Researcher: The starting design is an antibody Fv against a GIY-YIG homing endonuclease from Lachnospiraceae.

Target: MANWYKNLYVGETAKGRERKIRHQVNRGRFLPGLYLITYAANEKDQLDIIESRYLVQKRVRNTLPEIIGVAFGYQEALEIVREIAEEAFENTGDCDFRHFLQSNTPRQSSGASNL

Starting design: VH: EVQLVQSGAEVKKPGASVKVSCKASGYTFLRYNIYWVRQAPGQGLEWIGEIRPQNDGTNFNEKFKSRATLTVDTSTSTAYLELSSLRSEDTAVYYCARGKILRYWGQGTLVTVSS VL: DIQMTQSPSSLSASVGDRVTITCKASQNIMSKLAWFQQKPGKAPKGLIRSASTLQSGVPSRFSGSGSGTDFTLTISSLQPEDFATYYCQQYYSEPLTFGQGTKVEIK

Modelled complex:
């Protein structure tokens, strides 16, 4: 059910657990200490960091933007955001992270299948 | 840690084609675009084009658009430049670089077009 | 296309000298300018991004300044290893374009 960025950013402590993370998140469940990096809900902000425990709320699940990254712990989530910022700047020469990520979205990121 | 390792020197006849490889390591290949730049003997630097490994998107300097082909093989983290209909003025060192600000460069590949 | 013009084309200086290289863009590029060093037989190496931001691992004797159309690279105290050709590059718009280079020779 969740929309996943094709080349997901995975925090160092989340590596090796990506399949489990996707499975739990797609079922509206959470893992302790798991954070999601998403596009911001509004068009002015770039990215949001969301603690996965809030996925138990149907309102949160139903409005969840595309998931860009996963991390265990808030500091690891901040490192992913920093990584995205550096990549955006090196590839485009500016800090429009949303535009960078959207212009590099793999072909045919349809909502037909996230699993 | 970031490395771009290019294929060896080439000697070609006018009218032939050349294919230069650029193997990337030390970073997530899909995260950064690959730029190609050349330098003729005793001359400055000239941008050829870019390729986005995430979606195979390309953008070219108009001067090269009809003769240059950029591809990637994501399974080997390798980018390729193919230049066709070679002329003596195509004699140059061909470089790959990572990202629009060209922070990291390959060692260069000398292509000599003998006529 | 944005034309990048460097001055001087070459210079000779002694170890310890202050060296200044200028780069002029044919139109406003804001601060979207990079500086590169290239030694004979080697690939270019990035020194400066965003007109004034030093790349990591680059000695602090290098500095960049300017915005709009006029940009400067400064080497505050020239060292023997600074013998090289220096290029500016704009990344404001495609095609990406480079200055013609400035060769710095040690007397």
């Amino acid at each position: 059910m969740a929309n996943w960025y094709k080349n997901l950013y995975v925090g160092e402590t989340a590596k090796g657990r990506e399949r489990k993370i996707r499975h739990q998140v797609n079922r509206g469940r959470f893992l302790p200490g798991l954070y999601l990096i998403t596009y911001a809900a509004n068009e002015k902000d770039q990215l949001d960091i969301i603690e996965s425990r809030y996925l138990v709320q149907k309102r949160v699940r139903n409005t969840l933007p595309e998931i860009i990254g996963v991390a265990f712990g808030y500091q690891e989530a901040l490192e992913i955001v920093r990584e995205i910022a550096e990549e955006a700047f090196e590839n485009t020469g500016d800090c429009d992270f949303r535009h960078f990520l959207q212009s590099n979205t793999p072909r045919q990121s349809s909502g037909a299948s996230n699993l | 840690e970031v490395q771009l390792v290019q294929s060896g020197a080439e000697v070609k006849k006018p009218g032939a084609s050349v294919k230069v490889s650029c193997k990337a390591s030390g970073y997530t290949f899909l995260r950064y675009n690959i730029y190609w730049v050349r330098q003729a003997p005793g001359q400055g630097l000239e941008w050829i084009g870019e390729i986005r490994p995430q979606n195979d998107g390309t953008n070219f300097n108009e001067k090269f658009k009809s003769r240059a082909t950029l591809t990637v093989d994501t399974s080997t983290s390798t980018a390729y430049l193919e230049l066709s209909s070679l002329r003596s003025e195509d004699t140059a060192v061909y470089y790959c670089a990572r990202g629009k600000i060209l922070r990291y460069w390959g060692q260069g590949t000398l292509v000599t077009v003998s006529s | 296309d944005i034309q990048m013009t460097q001055s001087p084309s070459s210079l000779s200086a002694s170890v310890g000298d202050r060296v200044t290289i200028t780069c002029k863009a044919s139109q406003n590029i804001m601060s979207k300018l990079a500086w590169f060093q290239q030694k004979p037989g080697k690939a270019p190496k990035g020194l400066i991004r965003s007109a004034s931001t030093l790349q990591s691992g680059v000695p602090s004797r290098f500095s960049g300044s300017g915005s709009g159309t006029d940009f400067t690279l400064t080497i505050s105290s020239l060292q023997p290893e600074d013998f090289a050709t220096y290029y500016c590059q704009q990344y404001y718009s495609e095609p990406l374009t480079f200055g013609q280079g400035t060769k710095v020779e040690i007397k």

How does it sit?

Modeller: Every structure and outcome here is a computed view of the interface, not a laboratory measurement. Numbering runs sequentially along each chain. HC and LC mark the binder's heavy and light chains, and unmarked residues are the target's.

The Fv covers the target helix from Glu86 to Thr92. HC Arg31 forms a salt bridge with Glu87, HC Arg98 with Glu90, HC Arg103 with Glu86 and Glu90, and LC Arg49 with Glu86. HC Tyr32, HC Lys100 and HC Ile101 lie along that helix, while HC Gln54 and HC Asn55, in CDR-H2, meet the stretch from Ser103 to Arg107.

Researcher: Would you expect HC arginine 52 to lysine to loosen this binder's hold on the target?

Modeller: The arginine only grazes Asn104. No, the substitution is predicted to tighten the hold, and this mutant becomes the running best. The lysine brushes Ser103 and Asn104, while HC Gln54 loses its hydrogen bond to Asn104 and its contact with Pro106. These contacts do not explain the gain.

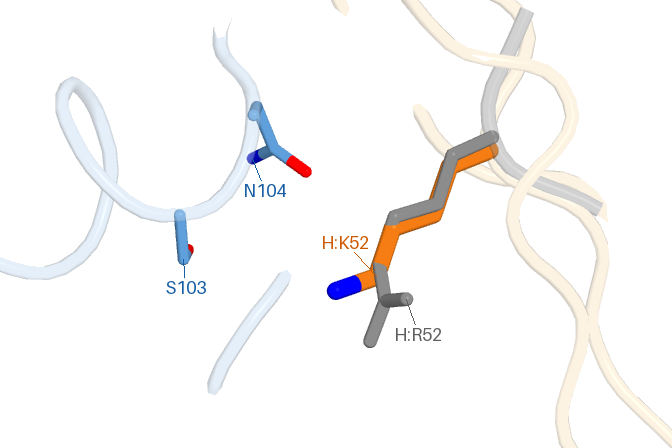
HC arginine 52 to lysine beside Ser103 and Asn104, with the old side chain gray, the new one orange and target residues blue. Throughout, dashed lines are the polar contacts of just the one model drawn; only those that persist from model to model count as bonds in the text.

Researcher: Would HC asparagine 55 to arginine, HC arginine 103 to glutamine and LC tyrosine 91 to leucine together be a step backward?

Modeller: In the running best, HC Asn55 hydrogen-bonds to the Ser103 backbone, HC Arg103 pairs with Glu90, and LC Tyr91 rests on Gly93. Yes, predicted binding worsens greatly, so none is kept. HC Arg55 retains the bond and presses against Ser103 and Asn104, but the other two new residues make no lasting contact. Extra bulk or the missing salt bridge could be responsible; this mutant cannot separate them.

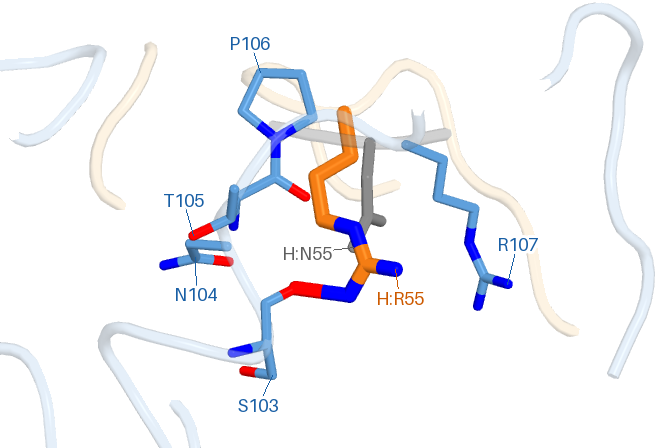
HC asparagine 55 to arginine, with target Ser103 through Arg107.

Researcher: Is the HC isoleucine 101 to leucine mutant a poorer binder than the running best?

Modeller: The isoleucine lies against Phe89 and Glu90. No, it is an equivalent binder in the prediction, and the running best stands. Leucine touches the same pair, so this surface probably accepts either hydrophobic shape.

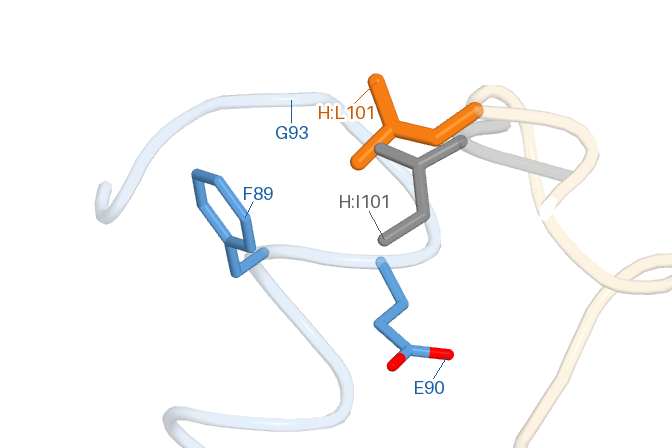
HC isoleucine 101 to leucine, with target Phe89, Glu90 and Gly93.

Researcher: If HC arginine 98 to tyrosine were the only difference from the running best, would binding remain the same?

Modeller: That arginine forms a salt bridge with Glu90. No, predicted binding would decrease sharply, so arginine stays. The mutant cannot be placed reliably on the target, leaving its contacts unknown. A neutral, rigid ring presumably cannot replace a flexible positive partner for the glutamate.

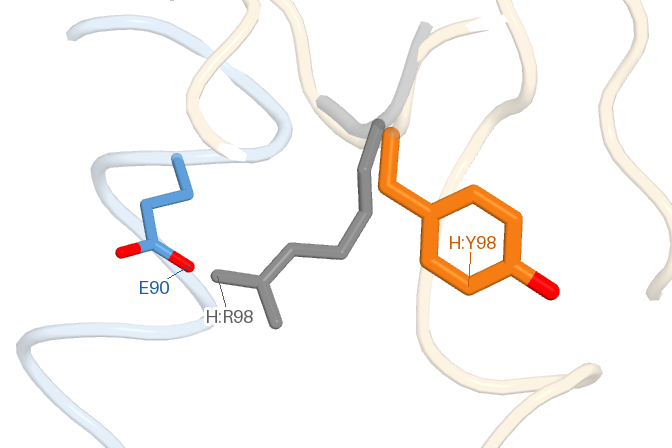
HC arginine 98 to tyrosine, with target Glu90.

Researcher: Would you expect LC tyrosine 91 to methionine to loosen the hold?

Modeller: The tyrosine sits against Gly93. No, the modelled hold is essentially unchanged, and the substitution is not kept. Methionine only skims Gly93, while HC Leu30 gains contact with Asn7 and HC Ile101 gains a backbone hydrogen bond with Glu90. Either the ring contributes little or those gains offset its loss.

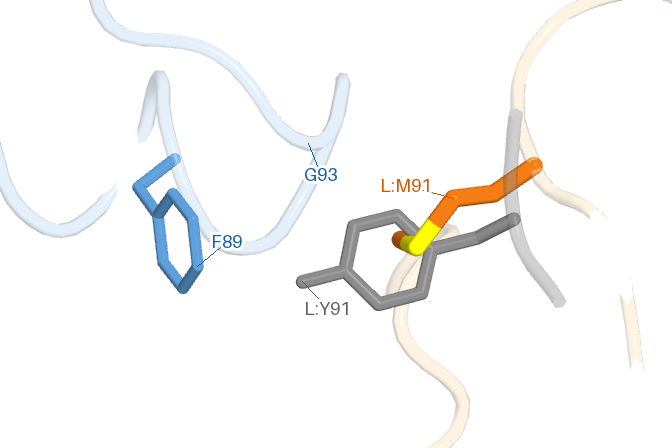
LC tyrosine 91 to methionine, with target Phe89 and Gly93.

Researcher: Would HC asparagine 55 to glutamine be a step backward?

Modeller: The asparagine bonds to the backbone of Ser103. Yes, computed binding worsens, and asparagine stays. Glutamine preserves that bond and adds packing against Ser103, and HC Arg31 regains a salt bridge with Glu87, so the contacts do not explain the drop. Possibly the longer side chain fits less comfortably so near the target's backbone.

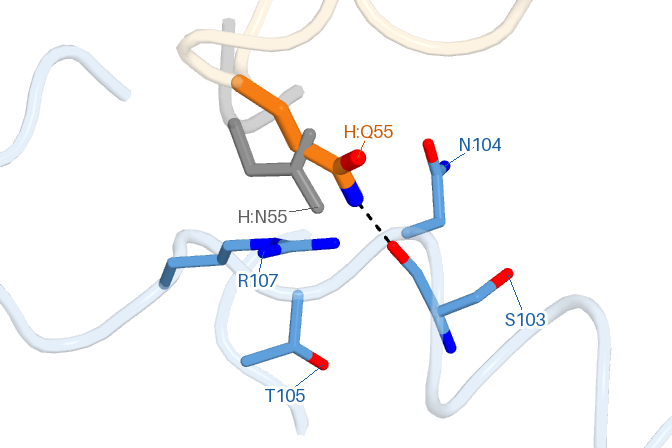
HC asparagine 55 to glutamine, with target Ser103, Asn104, Thr105 and Arg107.

Researcher: Does LC tyrosine 91 to leucine, on its own, make a poorer binder than the running best?

Modeller: Again the tyrosine starts against Gly93. No, the mutant is predicted to be equivalent, and it is not carried forward. Leucine has no persistent target contact, though HC Ile101 again gains its backbone bond with Glu90. The ring seems dispensable, which suggests that the earlier triple mutant suffered mainly from its HC substitutions.

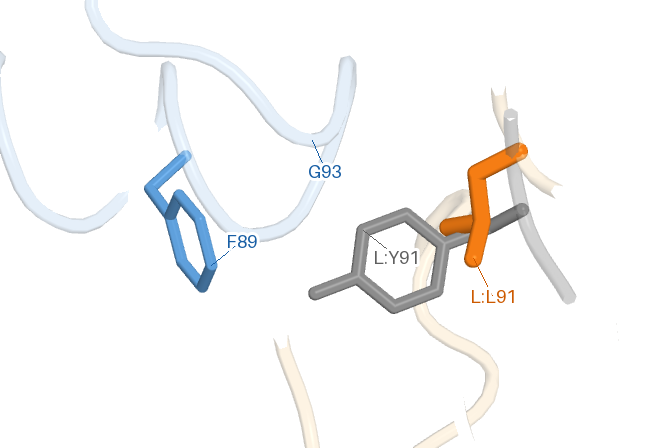
LC tyrosine 91 to leucine, with target Phe89 and Gly93.

Researcher: If HC asparagine 33 to tyrosine, HC isoleucine 101 to leucine and HC arginine 103 to lysine were the only differences, would binding remain the same?

Modeller: HC Asn33 bonds through its backbone to Asn91, HC Ile101 touches Phe89 and Glu90, and HC Arg103 pairs with Glu90. No, predicted binding would increase, and all three enter the running best.

HC Tyr33 keeps the backbone bond and packs against Asn91, Phe100 and Asn104. HC Leu101 adds a backbone bond with Glu90, and HC Lys103 preserves the salt bridge. Nearby, HC Leu30 gains a backbone bond to Asn104, and HC Gln54 meets Thr105 and Pro106. The ring's broader packing is a plausible cause, since the leucine alone was neutral, but no mutant isolates it.

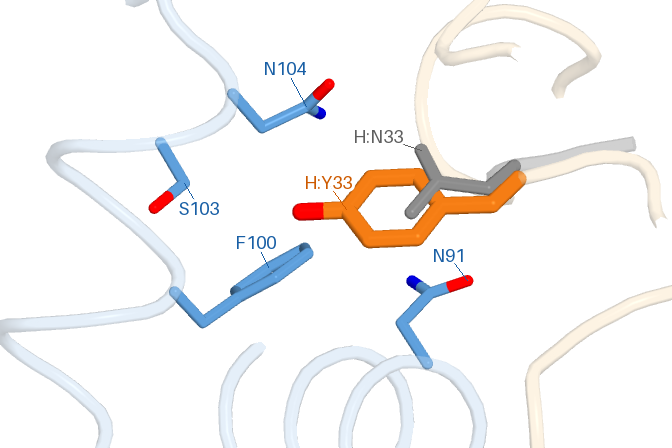
HC asparagine 33 to tyrosine, with target Asn91, Phe100, Ser103 and Asn104.

Researcher: Would you expect HC asparagine 55 to leucine, HC leucine 101 to tyrosine and LC arginine 49 to serine to loosen the hold?

Modeller: HC Asn55 now hydrogen-bonds with Ser103, Thr105 and Arg107 and touches Pro106. HC Leu101 lies on Phe89 and Glu90, and the framework residue LC Arg49 leans on Phe89. Yes, the modelled hold loosens, and the running best stands.

HC Leu55 touches Asn104 and Thr105 but makes no hydrogen bonds. HC Tyr101 keeps the packing without the backbone bond to Glu90, LC Ser49 falls out of contact, and HC Lys103 loses its salt bridge. The lost polar contacts probably matter, though no single substitution can be blamed.

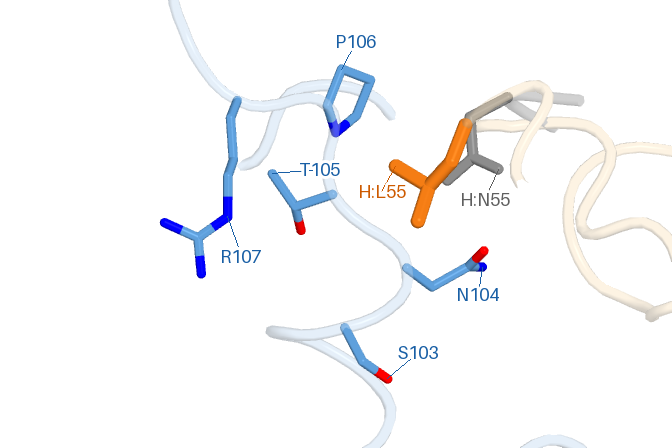
HC asparagine 55 to leucine, with target Ser103 through Arg107.

Researcher: Would HC arginine 31 to isoleucine, HC aspartate 56 to leucine and HC glycine 99 to leucine be a step backward?

Modeller: HC Arg31 hydrogen-bonds with Asn7 and Asn91 and lies against Tyr9 and Glu87. HC Asp56 pairs with Arg107, and HC Gly99 just reaches Glu90 and Asn91. Yes, predicted binding worsens severely, and all three are dropped. No trustworthy placement emerges. Removing two charged partners could be costly, as could adding a side chain where glycine sits beside the helix, but their shares are unknown.

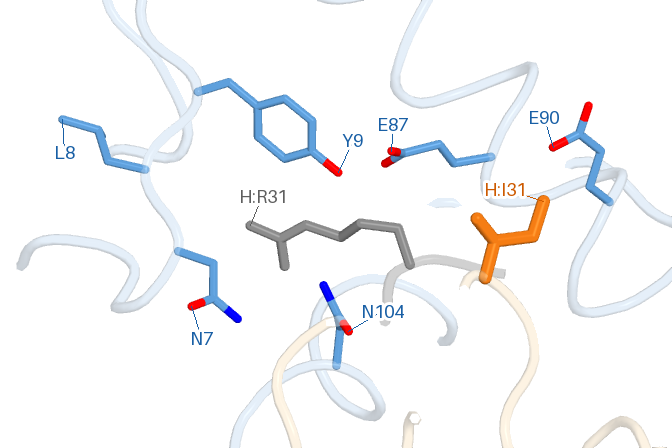
HC arginine 31 to isoleucine, with target residues including Asn7, Leu8, Tyr9 and Glu87.

Researcher: Is the mutant with HC leucine 30 to threonine, HC glutamine 54 to asparagine and HC lysine 103 to glutamine a poorer binder?

Modeller: HC Leu30 bonds through its backbone to Asn104. HC Gln54 bonds to Asn7 and lies along Asn104, Thr105 and Pro106, while HC Lys103 pairs with Glu90. No, it is computed to be an equivalent binder, so the running best is unchanged.

HC Thr30 keeps the backbone bond, HC Asn54 bonds to the Asn104 backbone and touches Pro106, and HC Gln103 loses steady contact. That salt bridge appears expendable here, unless the other substitutions compensate.

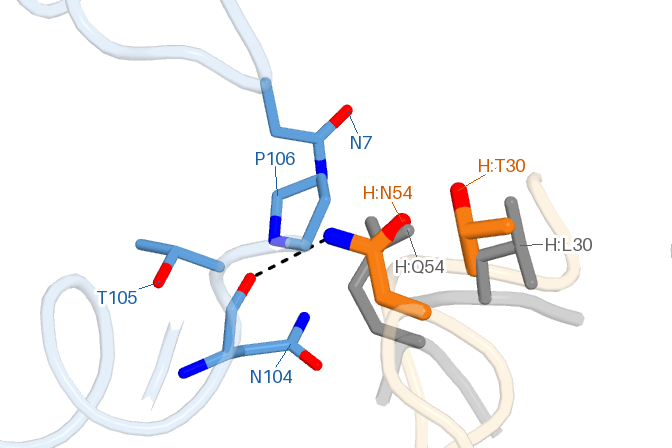
HC glutamine 54 to asparagine and HC leucine 30 to threonine, with target Asn7, Asn104, Thr105 and Pro106.

Researcher: If HC glutamine 54 to isoleucine were the only difference, would binding remain the same?

Modeller: The glutamine has its hydrogen bond to Asn7 and its packing from Asn104 to Pro106. No, binding is expected to increase, and this mutant becomes the running best. Isoleucine gives up the bond but nestles against all of those residues. A branched, nonpolar side chain probably fits this patch well, and a surface hydrogen bond may be worth little when water can replace it.

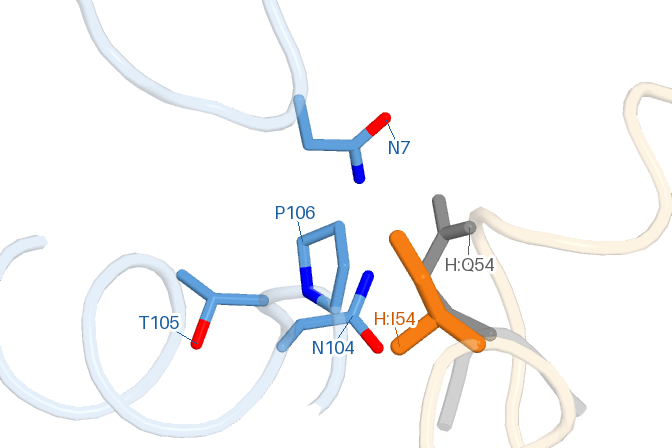
HC glutamine 54 to isoleucine, with target Asn7, Asn104, Thr105 and Pro106.

Researcher: Would you expect LC glutamate 94 to aspartate to loosen the hold?

Modeller: This CDR-L3 glutamate has no consistent target contact. No, the predicted hold is about the same, and glutamate stays. Aspartate has none either, so shortening the side chain probably leaves the interface undisturbed.

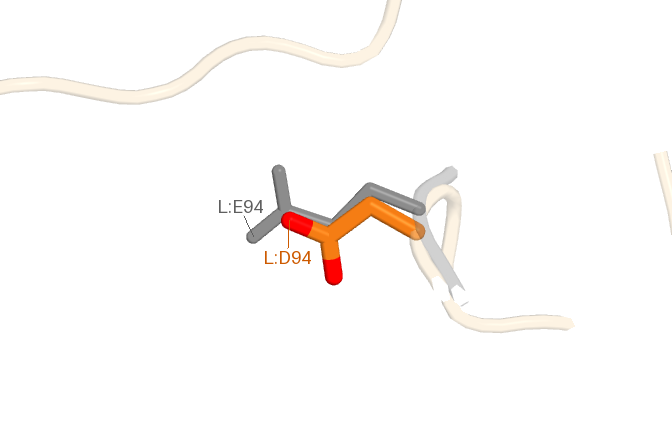
LC glutamate 94 to aspartate, with no target residue near enough to draw.

Researcher: Would LC threonine 53 to serine be a step backward?

Modeller: This CDR-L2 threonine does not steadily engage the target. No, the prediction is more like standing still, and the running best remains. Serine is equally unengaged, so the missing methyl group likely has no role in binding.

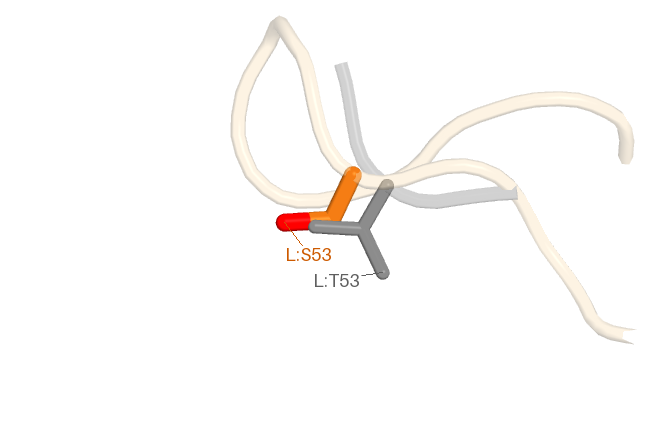
LC threonine 53 to serine, with no target residue close enough to show.

Researcher: Do HC leucine 30 to valine, HC tyrosine 32 to phenylalanine and HC leucine 101 to proline make a poorer binder?

Modeller: HC Leu30 has its backbone bond to Asn104, and HC Tyr32 lies on Glu87 and Glu90. HC Leu101 covers Phe89 and Glu90, bonding backbone to backbone with the latter. Yes, the prediction is a far poorer binder, and it is set aside.

HC Phe32 keeps its packing, but HC Val30 only grazes Asn104 and HC Pro101 loses steady contact. LC Lys32 trades a salt bridge with target Asp94 for a hydrogen bond to Gly93. Proline lacks an amide hydrogen to donate and may reshape CDR-H3, making it the likeliest cause, although it is not tested alone.

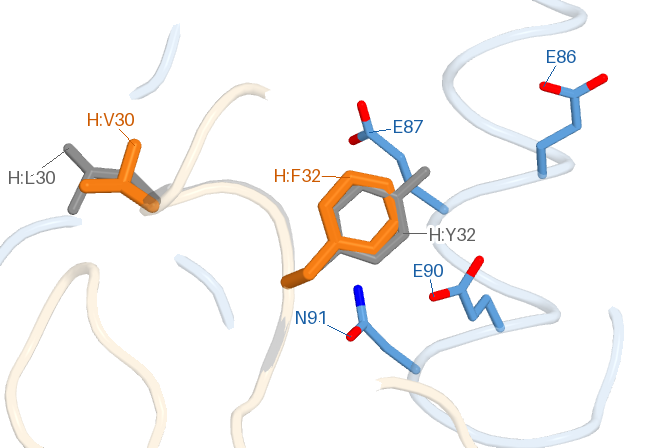
HC tyrosine 32 to phenylalanine and HC leucine 30 to valine, with target Glu86, Glu87, Glu90 and Asn91.

Researcher: With HC isoleucine 54 to methionine, HC arginine 98 to asparagine and HC lysine 100 to tyrosine, would binding remain the same?

Modeller: HC Ile54 touches Asn7 and Asn104 through Pro106, and HC Arg98 pairs with Glu90. HC Lys100 shares a backbone bond with Glu90 and lies against Asn91 and Thr92. No, modelled binding would decrease steeply, so nothing is kept. The placement is too uncertain to read contacts from. Losing HC Arg98 may be enough, given its earlier replacement by tyrosine, but the other substitutions could contribute.

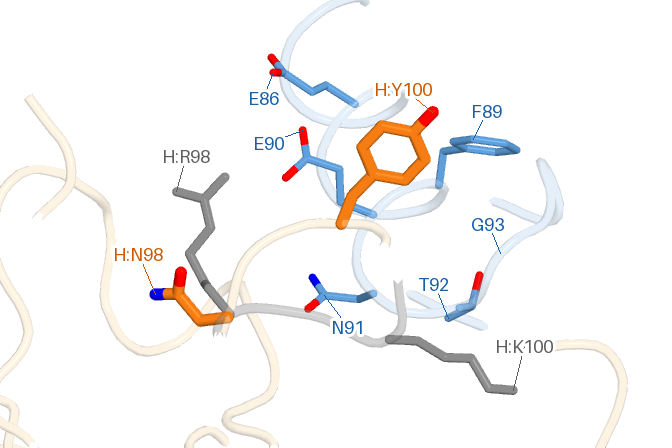
HC lysine 100 to tyrosine and HC arginine 98 to asparagine, overlaid on the running best's pose, with target Glu86 and Phe89 through Gly93.

Researcher: Which design is best overall?

Modeller: The one carrying HC asparagine 33 to tyrosine, HC arginine 52 to lysine, HC glutamine 54 to isoleucine, HC isoleucine 101 to leucine and HC arginine 103 to lysine, with LC unchanged. It is predicted to bind far better than the start, and its interface is modelled with confidence.

Final design: VH: EVQLVQSGAEVKKPGASVKVSCKASGYTFLRYYIYWVRQAPGQGLEWIGEIKPINDGTNFNEKFKSRATLTVDTSTSTAYLELSSLRSEDTAVYYCARGKLLKYWGQGTLVTVSS VL: DIQMTQSPSSLSASVGDRVTITCKASQNIMSKLAWFQQKPGKAPKGLIRSASTLQSGVPSRFSGSGSGTDFTLTISSLQPEDFATYYCQQYYSEPLTFGQGTKVEIK

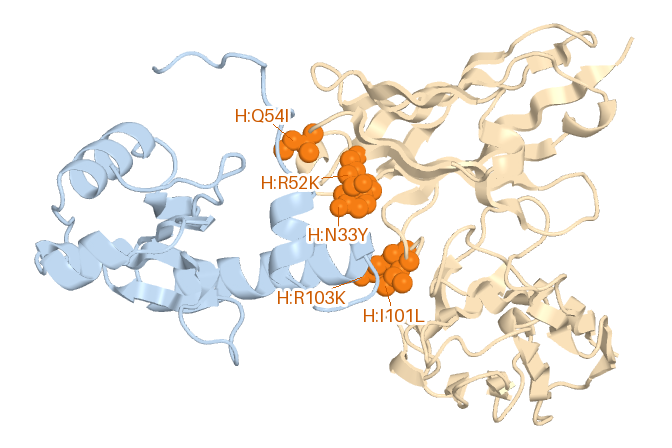
The whole final complex, with the target pale blue, the binder pale orange and side chains that differ from the start as orange spheres.

Researcher: What does this target want from a binder?

Modeller: The predictions favor a heavy chain anchored on target Glu90 and Asn91. Arginine at HC 98 is the best-supported requirement, whereas the charge at HC 103 seems optional. HC Lys100 and HC Leu101 supply backbone bonds to Glu90, and either leucine or isoleucine at HC 101 covers Phe89. HC Arg31 links the helix to the loop around Asn7, and HC Tyr33 reaches Phe100, though the evidence for both comes from combined substitutions.

Against the target's Ser103 to Arg107 stretch, they favor nonpolar isoleucine at HC 54, short, hydrogen-bonding asparagine at HC 55 and, for unclear reasons, lysine at HC 52. LC 53, LC 91 and LC 94 tolerate the substitutions tried but gain nothing from them.

They argue against replacing HC Arg98 or lengthening HC Asn55 and, less directly, against proline at HC 101 or making HC 31, HC 56 and HC 99 hydrophobic together.